The target is a Roadblock/LAMTOR2 domain-containing protein from Nitrososphaerota.

Target sequence: MSLRLDHVGLCNSIISINKNIQSIALINRQGRAVEKVSRPGFTNQFPDYMSEMFFMQCVLQVSMGGDFDEHFGPINYYVSKRDSLTMLTFPMDDHIILVTINKNASPISLARKIVNTINDCQKQSHDA

Starting minibinder sequence: NKPEAEMTPKERRESYQRRLKKASAELKRLQNKYIALPEAGAPKADQERALAQAYEAFDRVNNL

Co-folded model of the target and the binder:
Amino acid sequence: MSLRLDHVGLCNSIISINKNIQSIALINRQGRAVEKVSRPGFTNQFPDYMSEMFFMQCVLQVSMGGDFDEHFGPINYYVSKRDSLTMLTFPMDDHIILVTINKNASPISLARKIVNTINDCQKQSHDA
Amino acid sequence: NKPEAEMTPKERRESYQRRLKKASAELKRLQNKYIALPEAGAPKADQERALAQAYEAFDRVNNL
């Protein structure tokens, strides 16, 4: 792989982990999605213009969360469990990965697997 | 509007919190302005301008 992260490959690797992963957005630190992947049949629960507002919120959450990294170490992920779905947020150096999973899925088990996949992709990108 | 170098740590935290609260409120206002436009059938140019304003306000919060 190049020194640049393979956005499509990363998103495809994540969605392949488990059928309960419904969608993935790779968001840059300016709040814009640079890659989005959805499982066939997934229907977005709100209009696309609402997604942009949500991506801004994700960036601000990650930025504020980093205030305590000196004391607690960096954040691996956030879980937002809602009535209709569960959202997982994975901070990276230059990007944030937002993953939507079924409301009935186990978020902790999936989050652990997703973190491992991200780390493997970043290690491969660095080594290449 | 005392220079930051003359502030105690408490005063710096309070100044930051005031600036963050103000910038966040403006971002929220502009986000709400933007999301109302597609529902109202506003022209695309108005939608694009409002979205750009929301991103500018987002950048100000994000870079505090």
């Amino acid at each position: 792989m190049s020194l640049r992260l393979d956005h499509v490959g990363l998103c495809n690797s994540i969605i392949s982990i488990n059928k309960n992963i419904q969608s993935i957005a790779l968001i840059n630190r300016q709040g814009r999605a640079v890659e989005k992947v959805s499982r066939p049949g997934f229907t977005n629960q709100f209009p696309d213009y609402m997604s942009e507002m949500f991506f801004m919120q994700c960036v601000l959450q990650v930025s504020m969360g980093g205030d305590f990294d000196e004391h607690f170490g960096p954040i691996n992920y956030y879980v937002s469990k809602r009535d209709s779905l569960t959202m997982l947020t994975f901070p990276m150096d230059d990007h944030i990965i937002l993953v939507t999973i079924n409301k009935n899925a186990s978020p902790i088990s999936l989050a652990r697997k997703i973190v491992n996949t991200i780390n493997d992709c970043q290690k491969q990108s660095h080594d290449a | 509007n005392k220079p930051e170098a003359e502030m105690t740590p408490k005063e710096r935290r309070e100044s930051y919190q005031r600036r963050l609260k103000k910038a966040s409120a403006e971002l929220k206002r502009l986000q709400n302005k933007y999301i109302a436009l597609p529902e109202a059938g506003a022209p695309k140019a108005d939608q694009e301008r409002a979205l750009a304003q929301a991103y500018e306000a987002f950048d100000r919060v994000n870079n505090l």

All structures and binding outcomes are predictions from computed models of the complex, not measurements.

## Variant 1: L27V and F58L

According to the structural model, changing the binder by L27V and F58L decreases binding relative to the starting design. Binder F58, on helix 2, originally lies against target Q30, G31, M56, V59 and L60, while binder L27, on helix 1, only grazes target M56 and L60. The variant cannot be placed reliably. Smaller side chains may underfill this largely nonpolar patch, although the two effects cannot be separated.

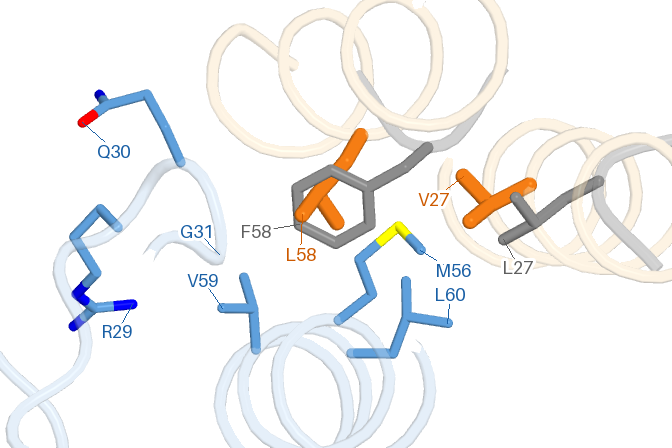
F58L and L27V near target Q30, M56, V59 and L60, with old side chains gray, new ones orange and target residues blue. Only one of the repeated predictions is pictured each time, with dashes for its possible hydrogen bonds; the text counts only contacts that most of the models share.

## Variant 2: L20F, Q31R, Y55F and F58T

The combination of L20F, Q31R, Y55F and F58T is predicted to be affinity-reducing. Binder L20 has no stable contact, but Q31 rests on target M53 and M56, and Y55 hydrogen-bonds to the target G31 backbone. The changes remove both the Y55 hydroxyl and the F58 ring, but without a dependable binding geometry the cause remains open.

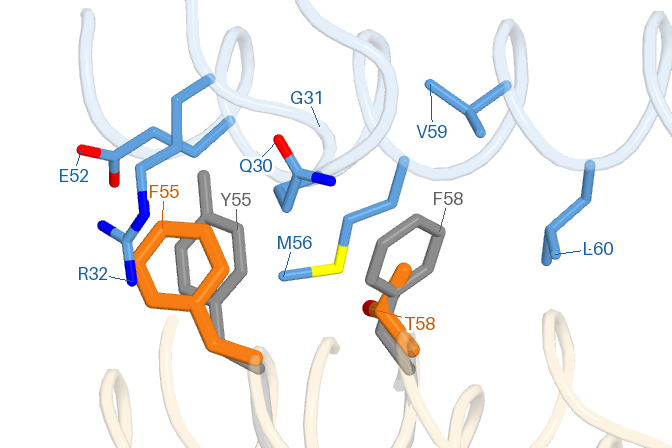
Y55F and F58T, overlaid on the earlier design's pose, near target G31, R32, M56 and L60.

## Variant 3: Y55R

The Y55R variant's modelled grip is looser than that of the starting design. The helix 2 tyrosine contacts target G31, R32 and M56, whereas the arginine variant has no well-defined placement. A positive charge near target R32 may be unfavorable.

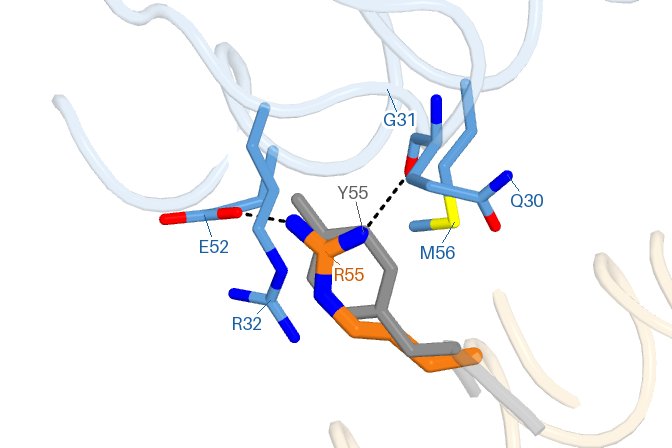
Y55R beside target G31, R32, E52 and M56.

## Variant 4: P38K and N62R

P38K with N62R, compared with the starting design, is predicted to roughly preserve affinity. Lysine contacts target Y49 as proline does. Arginine keeps asparagine's hydrogen bond to the target R29 backbone but gives up its contacts with target L60 and S63. Neither change is kept.

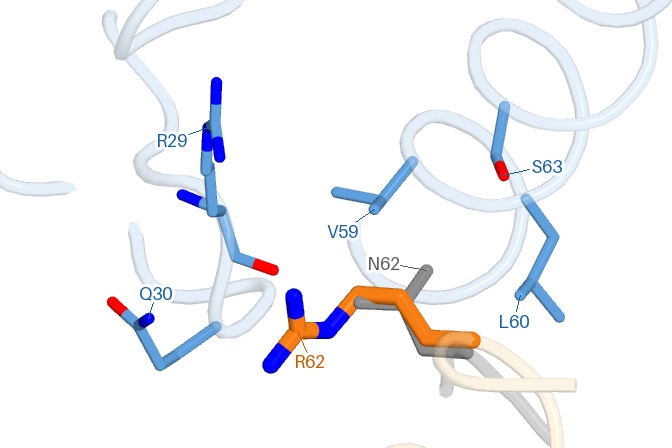
N62R beside target R29, L60 and S63.

## Variant 5: L20I and P38V

According to the model, L20I with P38V increases binding, and this variant becomes the best design so far. The contacts do not explain the gain. On helix 1, position 20 still lacks a stable partner, and valine replaces proline against target Y49. Binder Y55 even loses target G31, and binder Q31 loses target M56. Removing a proline may steady the helix, but that change is not tested alone.

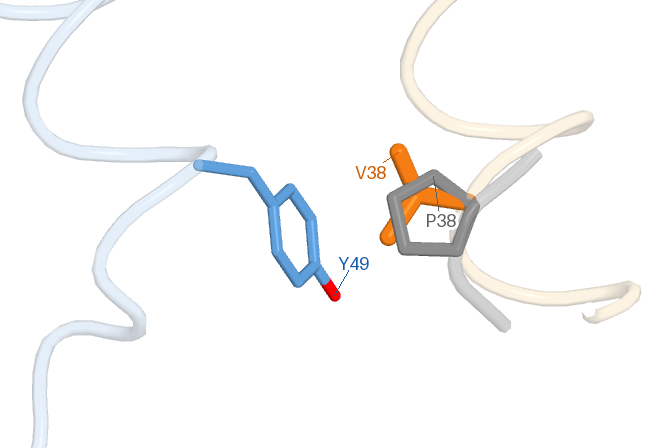
P38V beside target Y49.

## Variant 6: E39D and Y55F

E39D with Y55F is predicted to be strongly affinity-reducing. Beforehand, binder E39 hydrogen-bonds to target Y49, and binder Y55 sits against target R32 and M56. Afterwards, the binder's placement is uncertain. The shorter aspartate may fail to reach its partner, and loss of the tyrosine hydroxyl may also contribute.

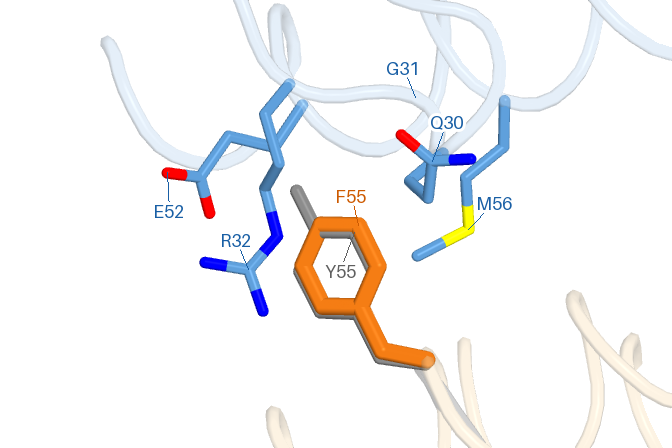
Y55F beside target R32, E52 and M56.

## Variant 7: Y55R

With Y55R, the predicted grip is looser than that of the best design so far. Arginine retains tyrosine's contacts with target R32 and M56, adding a hydrogen bond to the target Q30 backbone and a salt bridge to target E52. Repulsion from target R32 may offset these gains, as may the separation of binder F58 from target G31 and binder N62 from target L60.

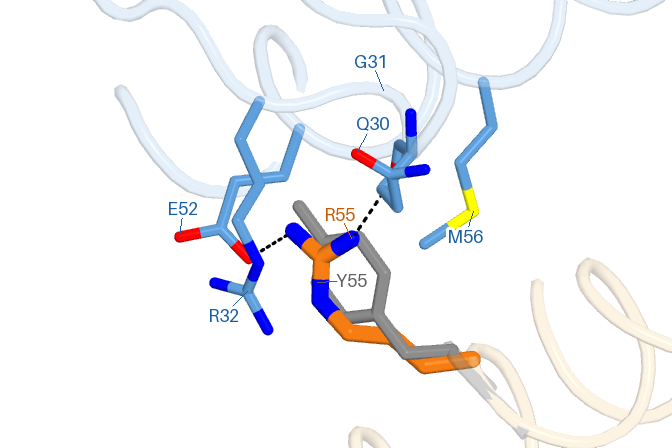
Y55R among target Q30, R32, E52 and M56.

## Variant 8: L51K

L51K, compared with the best design so far, is predicted to enhance affinity and is carried forward. The helix 2 leucine only brushes target E52 and M53, whereas lysine forms a salt bridge with that glutamate, a plausible source of the gain. Binder Q31 also gains a hydrogen bond to the target M53 backbone and regains target M56, while binder I35 loses target M50.

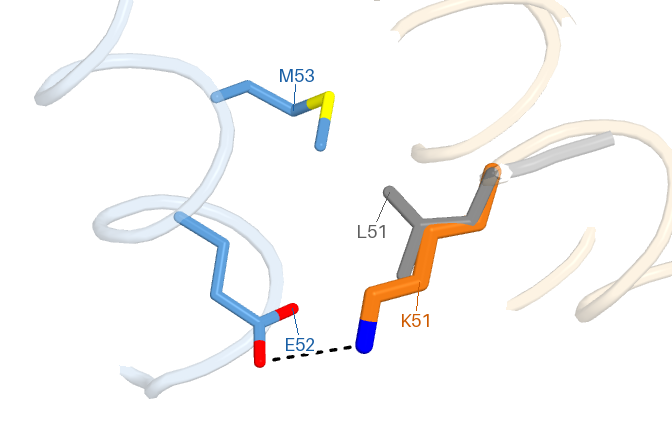
L51K beside target E52 and M53.

## Variant 9: Y16H, A23G, N32K and Y55R

According to the structural model, Y16H, A23G, N32K and Y55R together increase binding, and all four are kept. Unlike the tyrosine it replaces, binder H16 engages target S63 and D67, hydrogen-bonding to both. Nearby on helix 1, R13 now meets target D67 and F68, and Q17 bonds to the target M64 backbone. Binder positions 23 and 32 make no lasting contact before or after.

Binder R55 bonds to the target Q30 backbone but remains near the like charge of target R32. Because Y55R alone is unfavorable in two earlier backgrounds, the extended helix 1 interface is the likelier explanation, though no change is isolated here.

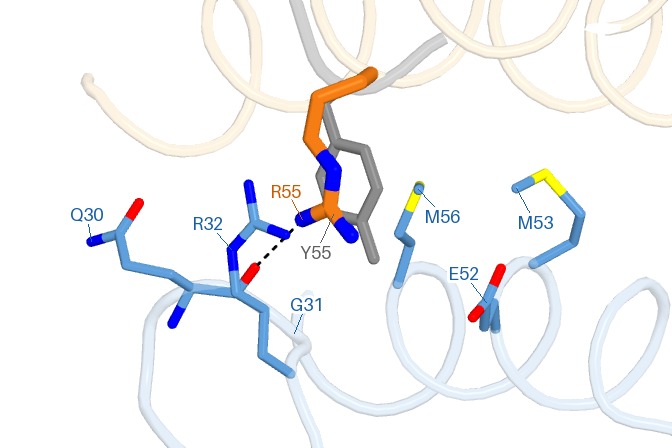
Y55R among target Q30, R32, E52, M53 and M56.

## Variant 10: Q17F

Q17F is predicted to be an affinity-reducing change. Glutamine hydrogen-bonds to target D67 and the target M64 backbone, which the phenylalanine ring cannot do, and the ring only skims target D67 and F68. Binder R13 also loses its contacts and H16 its bond to target S63, suggesting that this stretch of helix engages as a unit.

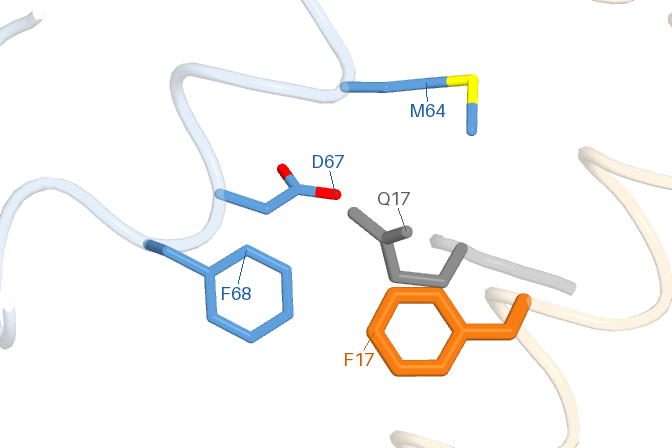
Q17F near target M64, D67 and F68.

## Variant 11: Q31I

The Q31I variant's modelled grip is much looser than before. Isoleucine touches target M53 and Q57 but cannot reproduce glutamine's hydrogen bonds to the backbone of the first and the side chain of the second. Binder I35 also loses target M53. Nonpolar contact appears to be a poor substitute for these bonds.

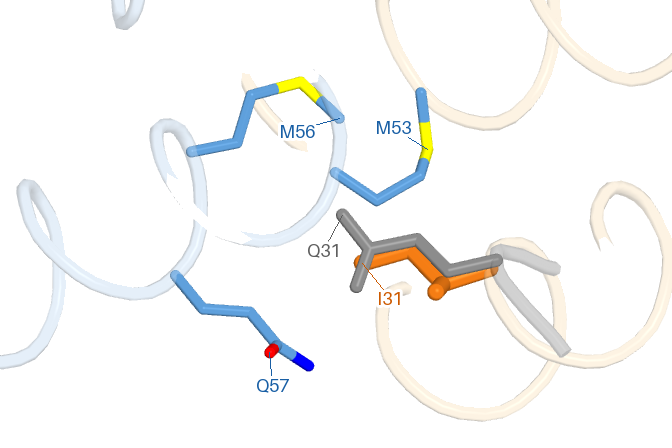
Q31I beside target M53, M56 and Q57.

## Variant 12: S24T and F58Y

S24T with F58Y, compared with the best design so far, is predicted to reduce affinity sharply. Binder position 24, on helix 1, stays at the fringe of target L60. Tyrosine keeps the phenylalanine's packing and adds a hydrogen bond to the target R29 backbone, yet binder R13 disengages and H16 loses its bond to target S63. The added bulk of either change may shift the binder.

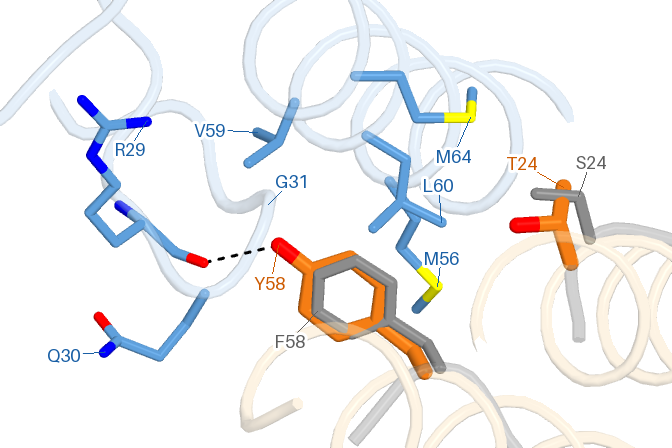
F58Y and S24T near target R29, M56, V59 and L60.

## Variant 13: I35M

According to the model, I35M leaves binding essentially unaffected and is not kept. Methionine preserves this helix 1 position's contacts with target Y49 and M53 and also reaches target M50. Either hydrophobic side chain seems sufficient.

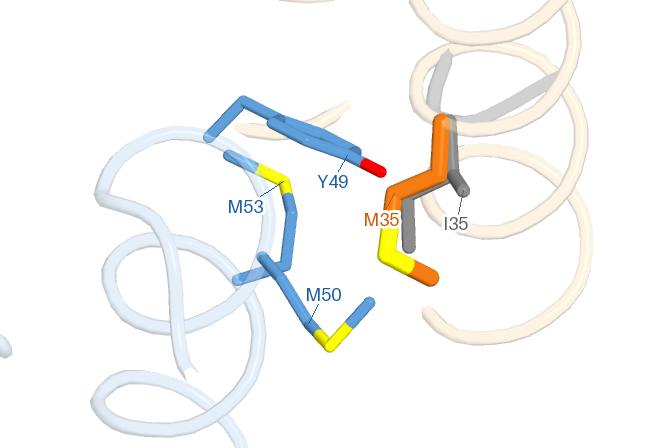
I35M beside target Y49, M50 and M53.

## Variant 14: I20V, Q31T, E39I and F58S

The combination of I20V, Q31T, E39I and F58S is predicted to be strongly affinity-reducing. In the best design so far, binder I20 lies against target S63 and M64, binder Q31 and E39 supply hydrogen bonds, and F58 covers the patch around target V59. No reliable complex emerges for the variant, perhaps because packing and polar anchors are disturbed together.

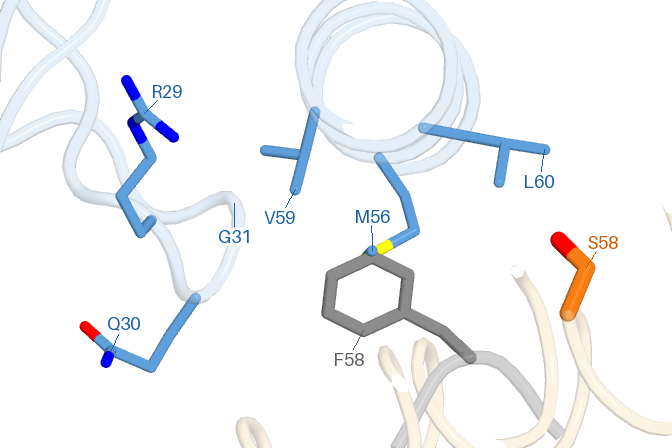
F58S near target Q30, M56, V59 and L60.

## Variant 15: Q31F and V61L

With Q31F and V61L, the expected grip is far looser. Binder position 61, on helix 2, contacts target L60 with either side chain. Phenylalanine still touches target M53 but lacks both glutamine hydrogen bonds, while binder R13 detaches and H16 loses its bond to target S63. The resemblance to Q31I points toward position 31, without excluding an effect of V61L.

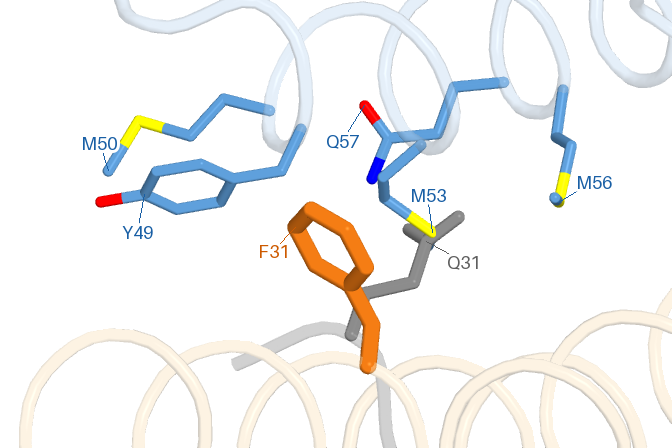
Q31F near target M53, M56 and Q57.

## Variant 16: K28R and E39K

K28R with E39K, compared with the best design so far, is predicted to reduce affinity. On helix 1, K28 rests on target Q57 and E39 hydrogen-bonds to target Y49, but their replacements make only glancing contact. The binder R13 contacts and the H16 bond to target S63 also disappear. Lysine's inability to accept a hydrogen bond from tyrosine may explain part of the loss.

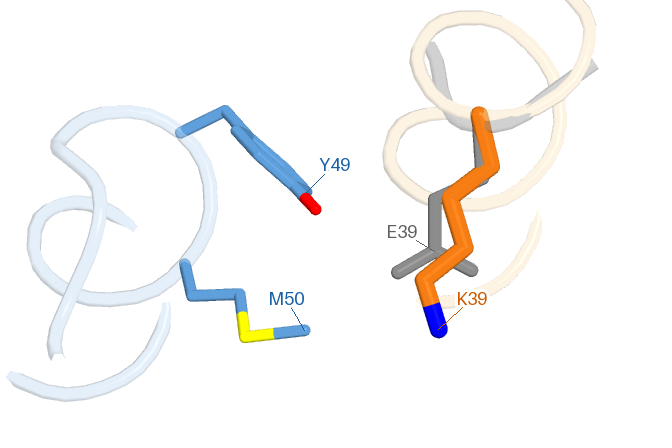
E39K near target Y49 and M50.

## Variant 17: I20M

According to the structural model, I20M leaves binding about the same and is not adopted. Methionine keeps contact with target M64 and trades target S63 for L60. Binder H16 loses target S63, and Q17 no longer packs against target M64, so these contacts may be dispensable or compensated.

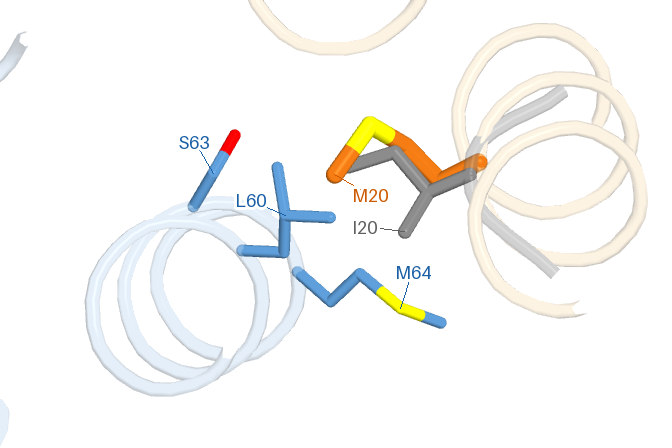
I20M beside target L60, S63 and M64.

## Final design and target preferences

Variant 9 is the best overall and is predicted to bind far better than the starting design, with a confidently modelled interface. It carries Y16H, L20I, A23G, N32K, P38V, L51K and Y55R.

Final sequence: NKPEAEMTPKERRESHQRRIKKGSAELKRLQKKYIALVEAGAPKADQERAKAQAREAFDRVNNL

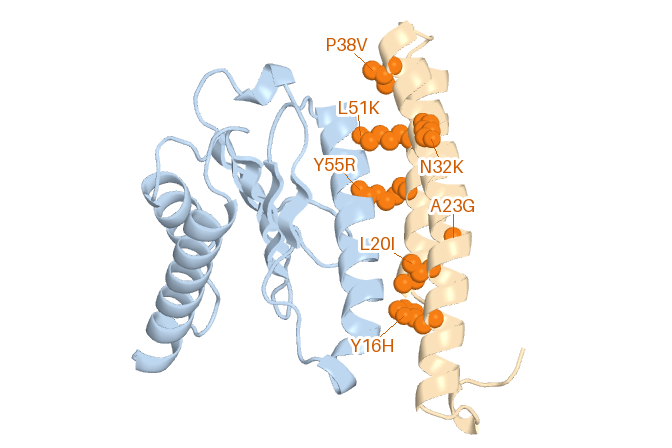
The final complex, with the target pale blue, the binder pale orange and side chains that differ from the start as orange spheres.

The predictions favor a binder that covers the target's methionine-rich helical face with nonpolar side chains. Binder Y34, I35 and V38 gather around target Y49, binder F58 covers target M56, V59 and L60 with V61 alongside, and binder I20 meets target M64. Methionine is tolerated at binder positions 20 and 35.

They also favor specific polar partners. The clearest cases are glutamine at binder position 31, bonding to target M53 and Q57, glutamine at 17, bonding to target M64 and D67, and lysine at 51, opposite target E52. Support for binder H16 near target D67 and binder E39 near target Y49 comes only from combined changes.

The predictions argue against replacing either glutamine with a hydrophobic residue and, less directly, against altering binder F58 or E39, since every variant that does so fares worse. Arginine at binder position 55, beside target R32, is unfavorable whenever it is introduced alone, despite its presence in the final design.